The surface that the binder covers on its target, a DUF1844 domain-containing protein from an Ignavibacteria bacterium, is mostly helical, with loop residues at its margins. It mixes aliphatic and aromatic side chains with polar and charged ones. Every effect on binding described here, like every structure, comes from computational prediction and not from experiment.

The target sequence is: MTEMAEKKIHQAMFLQLILQYQTTAMIGMGKIKNPMTDKIEREMDHAKFSIDMLDMLKSKTNGNLESDEEKFLDQILRDLKLNYVEESGKDKTSSKSENDKTETKSADFEGEKSAE

The starting design, a minibinder of 63 residues with two helices, is: MSSSEKKKRLSQAKKAKKFTRDAIKDLREIKKEEPSPDLDILERLLEQELSIIERMEKAFKNQ

A model of the two together, with the target as the first chain:
């Protein structure tokens, strides 16, 4: 196996890992159907865990990714965190606070296990 | 979902599809020279994720 082929295989494996956790997070947030049940099923704790895993992956791979890999992971993380805040806002505000709806762009994902 | 967020999610889905399709193409080329059950598994998993991305993209277009 050539060195170039090994790099492409590892990139494909890395991509699969990212996509797997993205899919799990999106299913958990109810953004897509669970493929096993063909139903929208919300498990917000599972979605958060999947996002936390990708955050950890970004931290552990910092400085070791190709530019397009890094940009892709960053874009996926940013999108998932935005979705998570949006979905959490629907659940946590029993009064449906008007201010929370208008501040999604400023929201930060504080619930992740940060670089501890 | 706002029109701006719909556009961003469609753009992300498109980027994910391209990256995934390019990876599948690379695996297929490698398998021509060096067949491997592990690469067959990886390609199958990526094809499954590609199908999911395509379904997400379609769902976002309808919102």
């Amino acid at each position: 196996m050539t060195e170039m082929a090994e790099k492409k295989i590892h990139q494909a494996m890395f991509l699969q890992l990212i996509l797997q956790y993205q899919t799990t997070a999106m299913i958990g947030m109810g953004k897509i159907k669970n493929p096993m049940t063909d139903k929208i099923e919300r498990e917000m704790d599972h979605a958060k865990f999947s996002i936390d895993m990708l955050d950890m992956l970004k931290s552990k791979t910092n400085g070791n990714l190709e530019s397009d890999e890094e940009k892709f992971l960053d874009q996926i993380l940013r999108d998932l965190k935005l979705n998570y805040v949006e979905e959490s806002g629907k659940d946590k505000t029993s009064s449906k606070s008007e201010n929370d709806k208008t501040e999604t762009k400023s929201a930060d994902f504080e619930g992740e296990k940060s670089a501890e | 979902m706002s029109s701006s967020e719909k556009k961003k999610r469609l753009s992300q889905a498109k980027k994910a599809k391209k990256f995934t399709r390019d990876a599948i193409k690379d695996l297929r080329e490698i398998k021509k020279e060096e067949p491997s059950p592990d690469l067959d598994i990886l390609e199958r998993l990526l094809e499954q994720e590609l199908s999911i991305i395509e379904r997400m993209e379609k769902a976002f277009k309808n919102q």

Each variant alters the binder and is compared with the current lead, initially the starting design. Residues belong to the binder unless identified as the target's.

The first variant, I30T, replaces an isoleucine in the first helix that rests against target A5 and I9. The result is a large predicted loss. Threonine keeps only the contact with target I9, and F19, A23 and D26 also lose packing. The larger, nonpolar isoleucine probably helps to seat this helix.

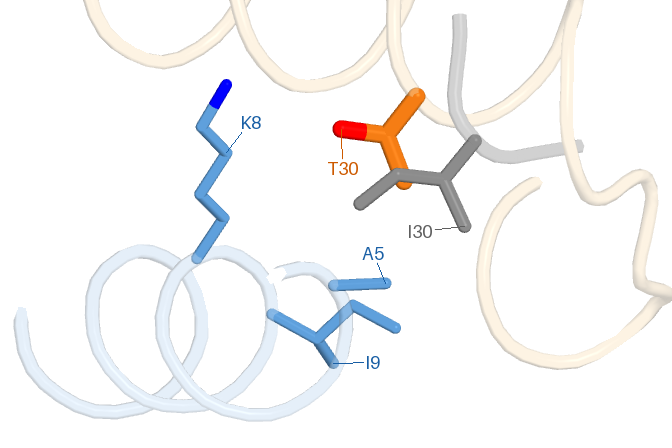
I30T is shown with the old side chain in gray, the new one in orange, and target A5, K8 and I9 in blue. The close-ups each come from a single predicted structure, whose polar contacts are dashed; the text counts only contacts that most of the models share.

In the loop between the helices, E34M changes a glutamate lying against target M1. Predicted binding is essentially unchanged, and the change is not kept. Methionine makes the same contact, which suggests that the charge matters little.

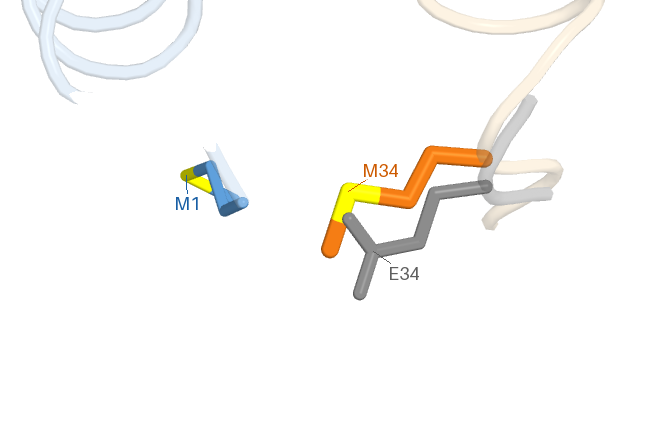
E34M is shown beside target M1.

The next variant combines E5L, R9T, D26N and L46E. E5 sits near the like-charged target E86, while R9, close to target K31, hydrogen-bonds to target N83 and forms a salt bridge with target E86. D26 pairs with target K8, and L46 lies against target L15 and Q16. This is a poorer predicted binder. L5 gains packing on target L82, N83 and E86, and T9 hydrogen-bonds to target D79 and N83, but both salt bridges vanish and E46 loses target L15. Any of these losses could contribute.

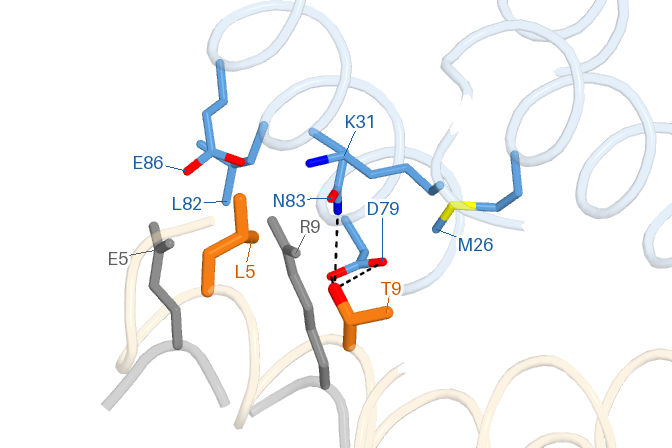
R9T and E5L are shown with target D79, L82, N83 and E86.

A16L, F19H, L42I and R55Y are tried together. A16 touches target F72, F19 spans target Q11, L15, D68, E69 and F72, L42 meets target A12, M13 and Q16, and R55 grazes target P35. A large predicted loss follows. The binder can no longer be placed reliably, so the loss cannot be traced to particular contacts.

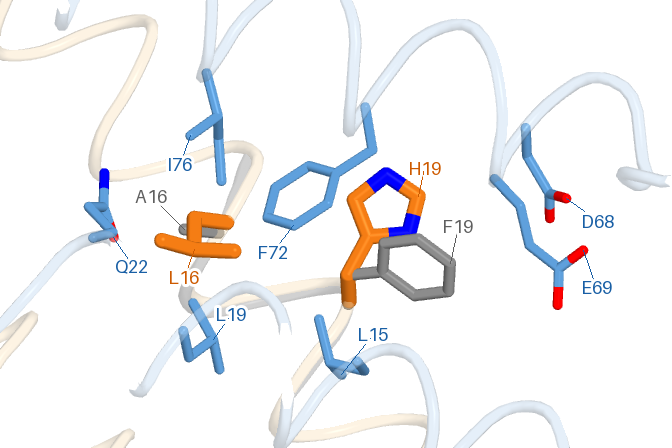
F19H and A16L are laid onto the earlier design's pose, near target L15, D68, E69 and F72.

K15R exchanges a first-helix lysine that only brushes target Q75. The prediction stays about level, and the current lead stands. Arginine hydrogen-bonds to that glutamine, but such a bond may add little where water competes for both partners.

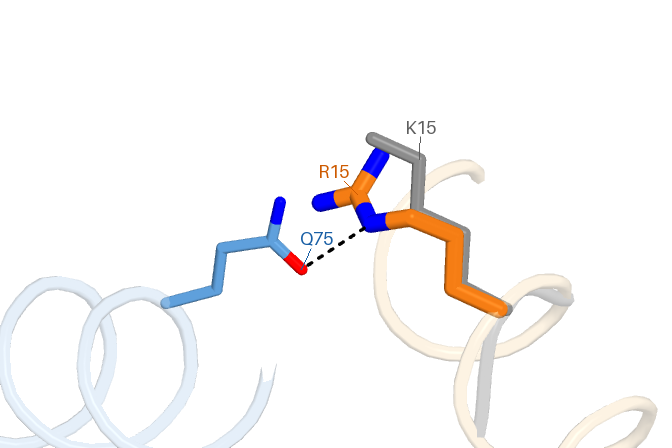
K15R is shown next to target Q75.

In the second helix, L42F replaces the leucine nestled among target A12, M13 and Q16. The variant is a much poorer predicted binder. No dependable arrangement of the complex emerges, possibly because the rigid ring is too bulky for this site.

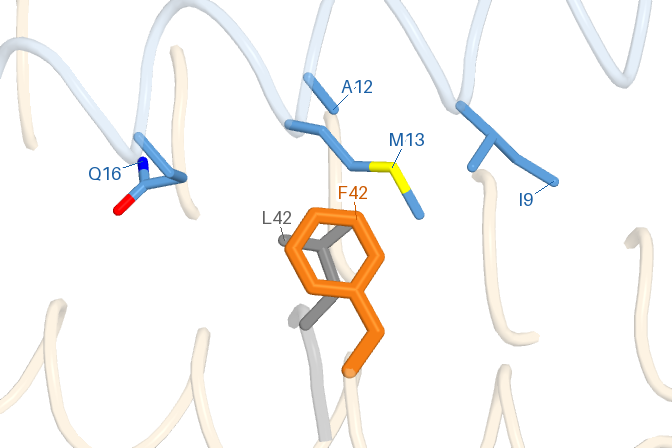
L42F is shown among target I9, A12, M13 and Q16.

Further along that helix, I52A shortens a side chain in contact with target T23. This brings a predicted gain, and the variant becomes the current lead. Alanine still touches target T23, while R55 now reaches target I32 and M56 reaches target Q22, although E5 comes near the like-charged target D79. The smaller residue may let the helix settle more closely.

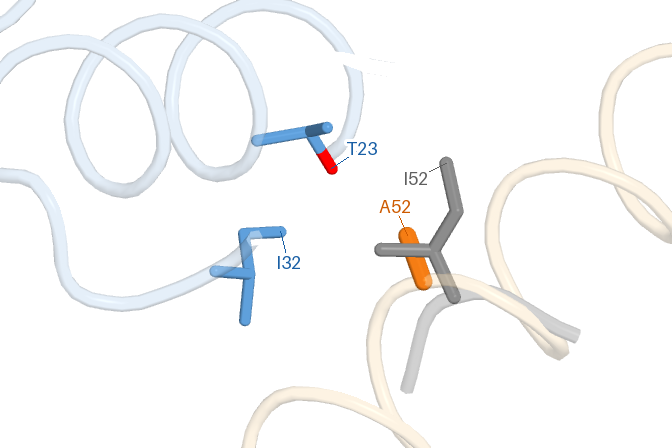
I52A is shown with target T23 and I32.

On this background, A59Q alters a second-helix alanine that scarcely reaches target K31. The outcome is a predicted loss. Glutamine only skims target K31 and I32; elsewhere, Q12 gains contact with target Q75 and E34 loses a hydrogen bond to the backbone of target M1. These shifts offer no clear explanation.

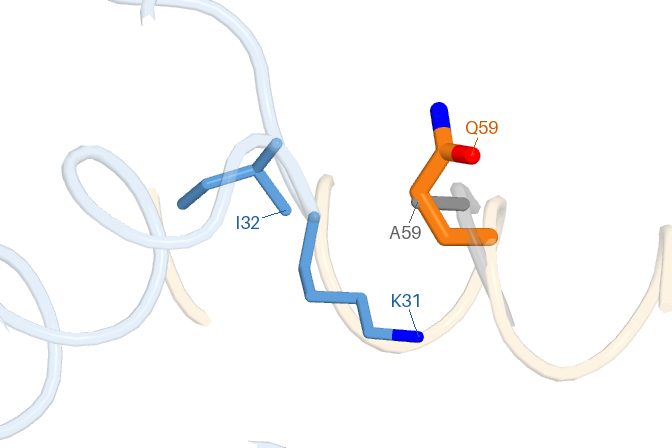
A59Q is shown near target K31 and I32.

Another variant carries R9E, D26T, I30V and L45F. R9 and D26 form the salt bridges to target E86 and K8, I30 covers target A5 and I9, and L45 leans on target Q16. It is a far poorer predicted binder. The binder adopts a different pose, with E9 hydrogen-bonded to target Q22, T26 against target A5 and K8, V30 hardly reaching target A5, and F45 on target M13. Reversing a charge beside acidic target residues is one plausible cause among several.

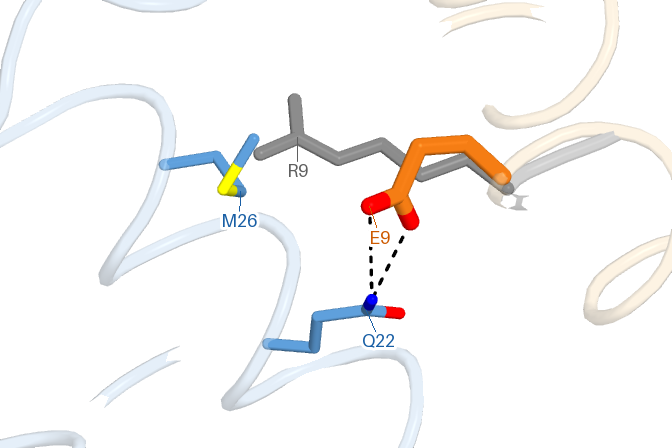
R9E is shown near target Q22 and M26, with the old binder laid onto the new pose.

K7R changes a first-helix lysine that has no lasting contact with the target. The predicted effect is neutral, and lysine is retained. Arginine likewise finds no stable partner, and a new contact between Q12 and target I76 brings no evident benefit.

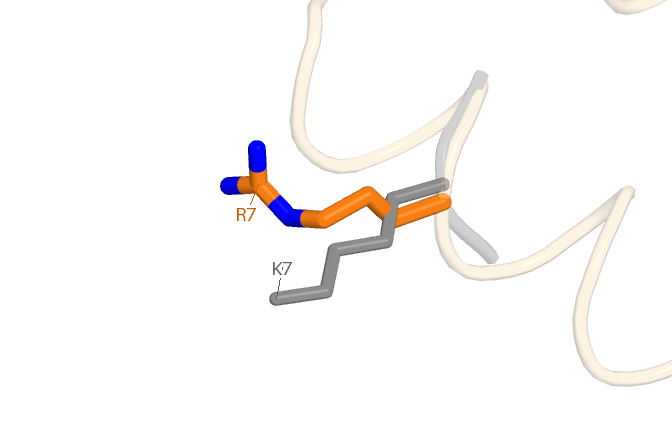
K7R is shown with no target residue close enough to be drawn.

R9H, F19K, L45N and M56I span both helices. In the current lead, R9 bonds to target N83 and E86 but lies near the positive target K31, and F19 contacts target Q11, L15, D68 and F72. L45 touches target Q16, and M56 meets target Q22, T23, M26 and I32. The combination is a better predicted binder, and all four changes join I52A in the current lead.

H9 hydrogen-bonds to target D79, N83 and E86, without the like-charge approach to target K31. K19 keeps its hydrocarbon stem against target L15 and F72 and adds a salt bridge to target D68. N45 retains target Q16, I56 retains target M26 and I32, and F60 gains target N83. Better polar matching at positions 9 and 19 is a reasonable explanation, although no change is tested alone.

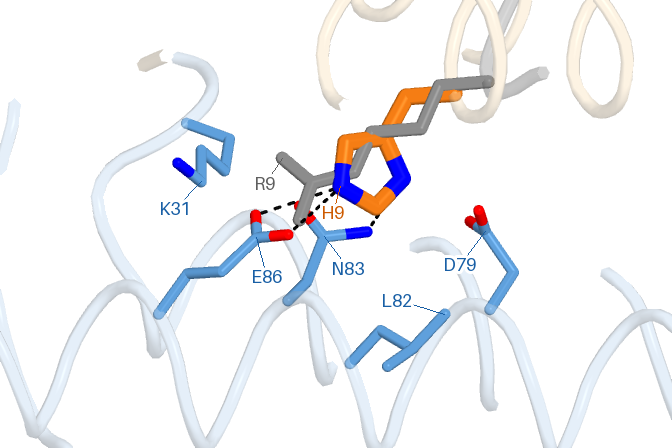
R9H is shown with target K31, D79, L82, N83 and E86.

D26N, E34Q, L46Y and F60Y come next. D26 pairs with target K8, E34 bonds to the backbone of target M1, L46 sits on target L15 and Q16, and F60 lies across target M26, K31 and N83. The predicted loss is large, and the binder's position becomes uncertain. Crowding by Y46 or removal of the salt bridge could be responsible, but the effects cannot be separated.

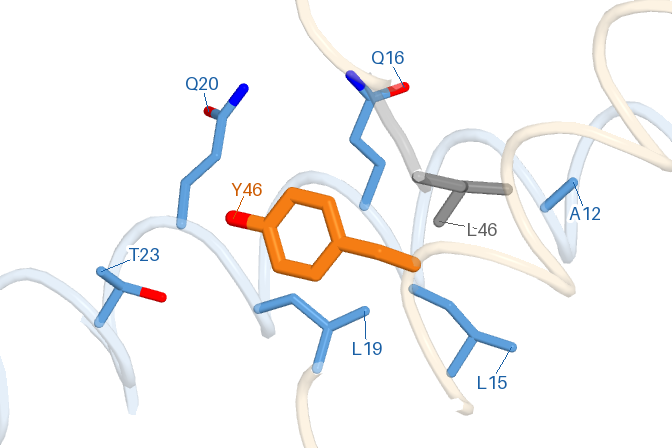
L46Y is shown among target A12, L15, Q16 and L19.

A further variant introduces Q12T, T20Y, I30E and N45H. Q12 contacts target Q75 and D79, T20 target L19, I30 target A5 and I9, and N45 target Q16. This design is a much poorer predicted binder, with no trustworthy model of the complex. A charge on the nonpolar patch at position 30 and a large ring at position 20 are both candidate causes.

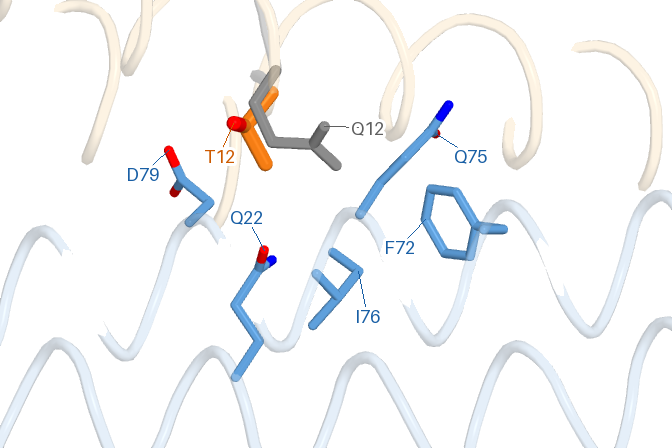
Q12T is laid onto the earlier design's pose, near target F72, Q75, I76 and D79.

I56G removes the side chain that lies against target M26 and I32. A predicted loss results. Glycine makes only marginal contact with target I32, and H9 loses its hydrogen bonds to target N83 and E86. Nonpolar bulk here thus appears to support the polar contacts of the other helix as well.

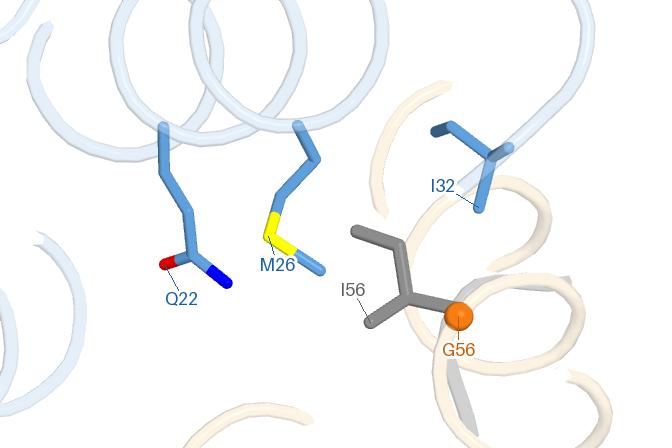
I56G is shown with target Q22, M26 and I32.

K19L, L39M, I56Y and Q63K are then combined. K19 engages target L15, D68 and F72, L39 touches target I9, I56 covers target M26 and I32, and the terminal Q63 brushes target K31. The variant is a poorer predicted binder. L19 keeps only target F72, M39 stays on target I9, and K63 has no regular partner. Y56 hydrogen-bonds to target Q22 and keeps target M26 but gives up target I32, while F60 loses target M26. The missing salt bridge and the rearranged packing may both contribute.

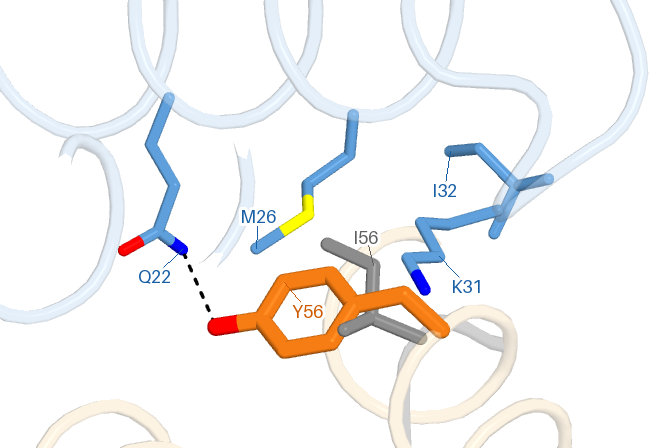
I56Y is shown with target Q22, M26, K31 and I32.

The following variant contains L27M, I30T, E34P and A59L. L27 rests on target I9 and A12, I30 on target A5 and I9, and E34 on target M1, while A59 just reaches target K31. There is a large predicted loss, and no well-defined pose remains. I30T alone is similarly costly in the starting design and might suffice here, though the other changes may add to it.

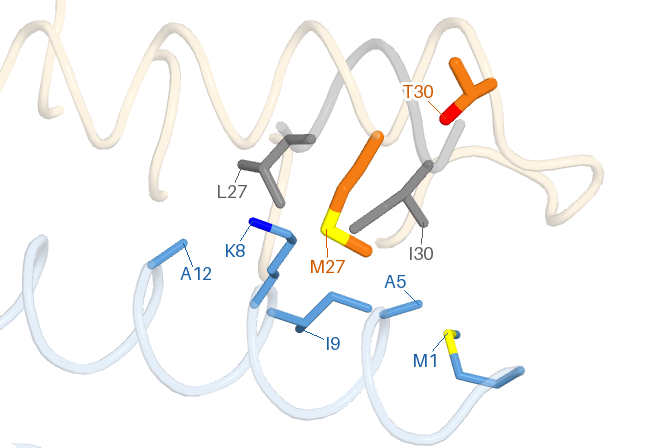
L27M and I30T are laid onto the earlier design's pose, beside target A5, K8, I9 and A12.

R55M replaces a second-helix arginine lying alongside target I32. Predicted binding holds steady, and the current lead is kept. Methionine preserves the contact, which probably depends on the nonpolar length of the side chain more than on its charge.

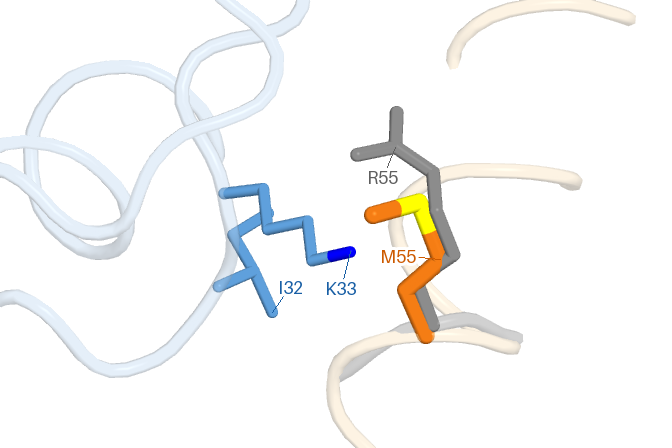
R55M is shown beside target I32 and K33.

I30H puts a histidine in place of the isoleucine on target A5 and I9. It gives a poorer predicted binder. H30 touches only target I9, and although E49 gains target Q20, packing is lost between D26 and target K8, L27 and target I9, and H9 and target E86. As with threonine, a more polar residue of different shape seems to loosen the first helix.

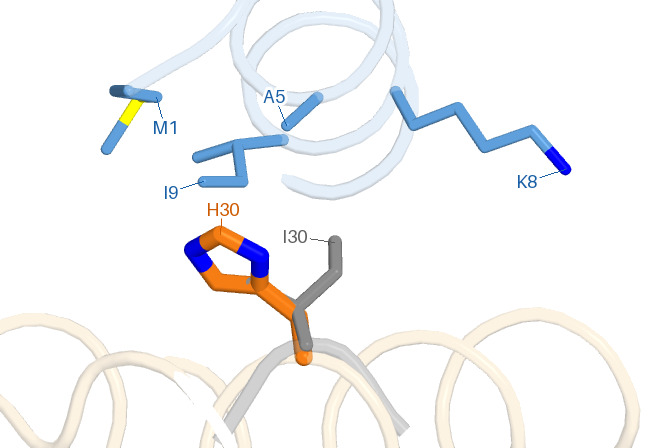
I30H is shown with target M1, A5, K8 and I9.

I30A, L39W, L46K and F60N change four nonpolar residues. I30 meets target A5 and I9, L39 target I9, L46 target L15 and Q16, and F60 target M26, K31 and N83. Together they produce a large predicted loss. The binder has no reliable placement, perhaps because several hydrophobic contacts are disturbed at once.

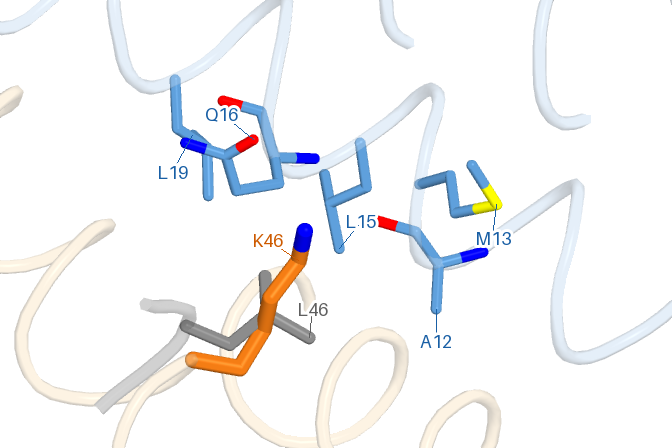
L46K is laid onto the earlier design's pose, among target A12, M13, L15, Q16 and L19.

The best design overall carries R9H, F19K, L45N, I52A and M56I. It is a better predicted binder than the starting design, and its interface is modelled with confidence.

Its sequence is: MSSSEKKKHLSQAKKAKKKTRDAIKDLREIKKEEPSPDLDILERNLEQELSAIERIEKAFKNQ

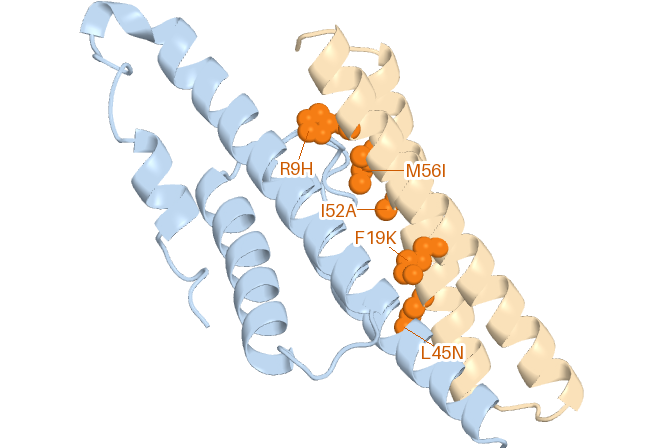
The final complex is shown with the target in pale blue, the binder in pale orange, and the side chains that differ from the start as orange spheres.

Against this target, the predictions favor a central strip of aliphatic side chains, with L27, I30, L39, L42 and L46 covering target A5, I9, A12, M13 and L15. Single changes support isoleucine at position 30 and leucine at 42, whereas the evidence for leucine at 46 comes only from combinations. Further along the second helix, they favor a small residue at 52, opposite target T23, and a substantial nonpolar one at 56, against target M26 and I32.

Around this strip, the favored design matches the target's polar groups, with H9 facing target D79, N83 and E86, K19 paired with target D68, and D26 with target K8, although their individual contributions remain unresolved. Positions 7, 15, 34 and 55 tolerate the changes tried without a predicted gain. The predictions argue against polar residues at 30, a bulky ring at 42, glycine at 56 and glutamine at 59, and more tentatively against charged or aromatic residues at 46 and an acidic residue at 9.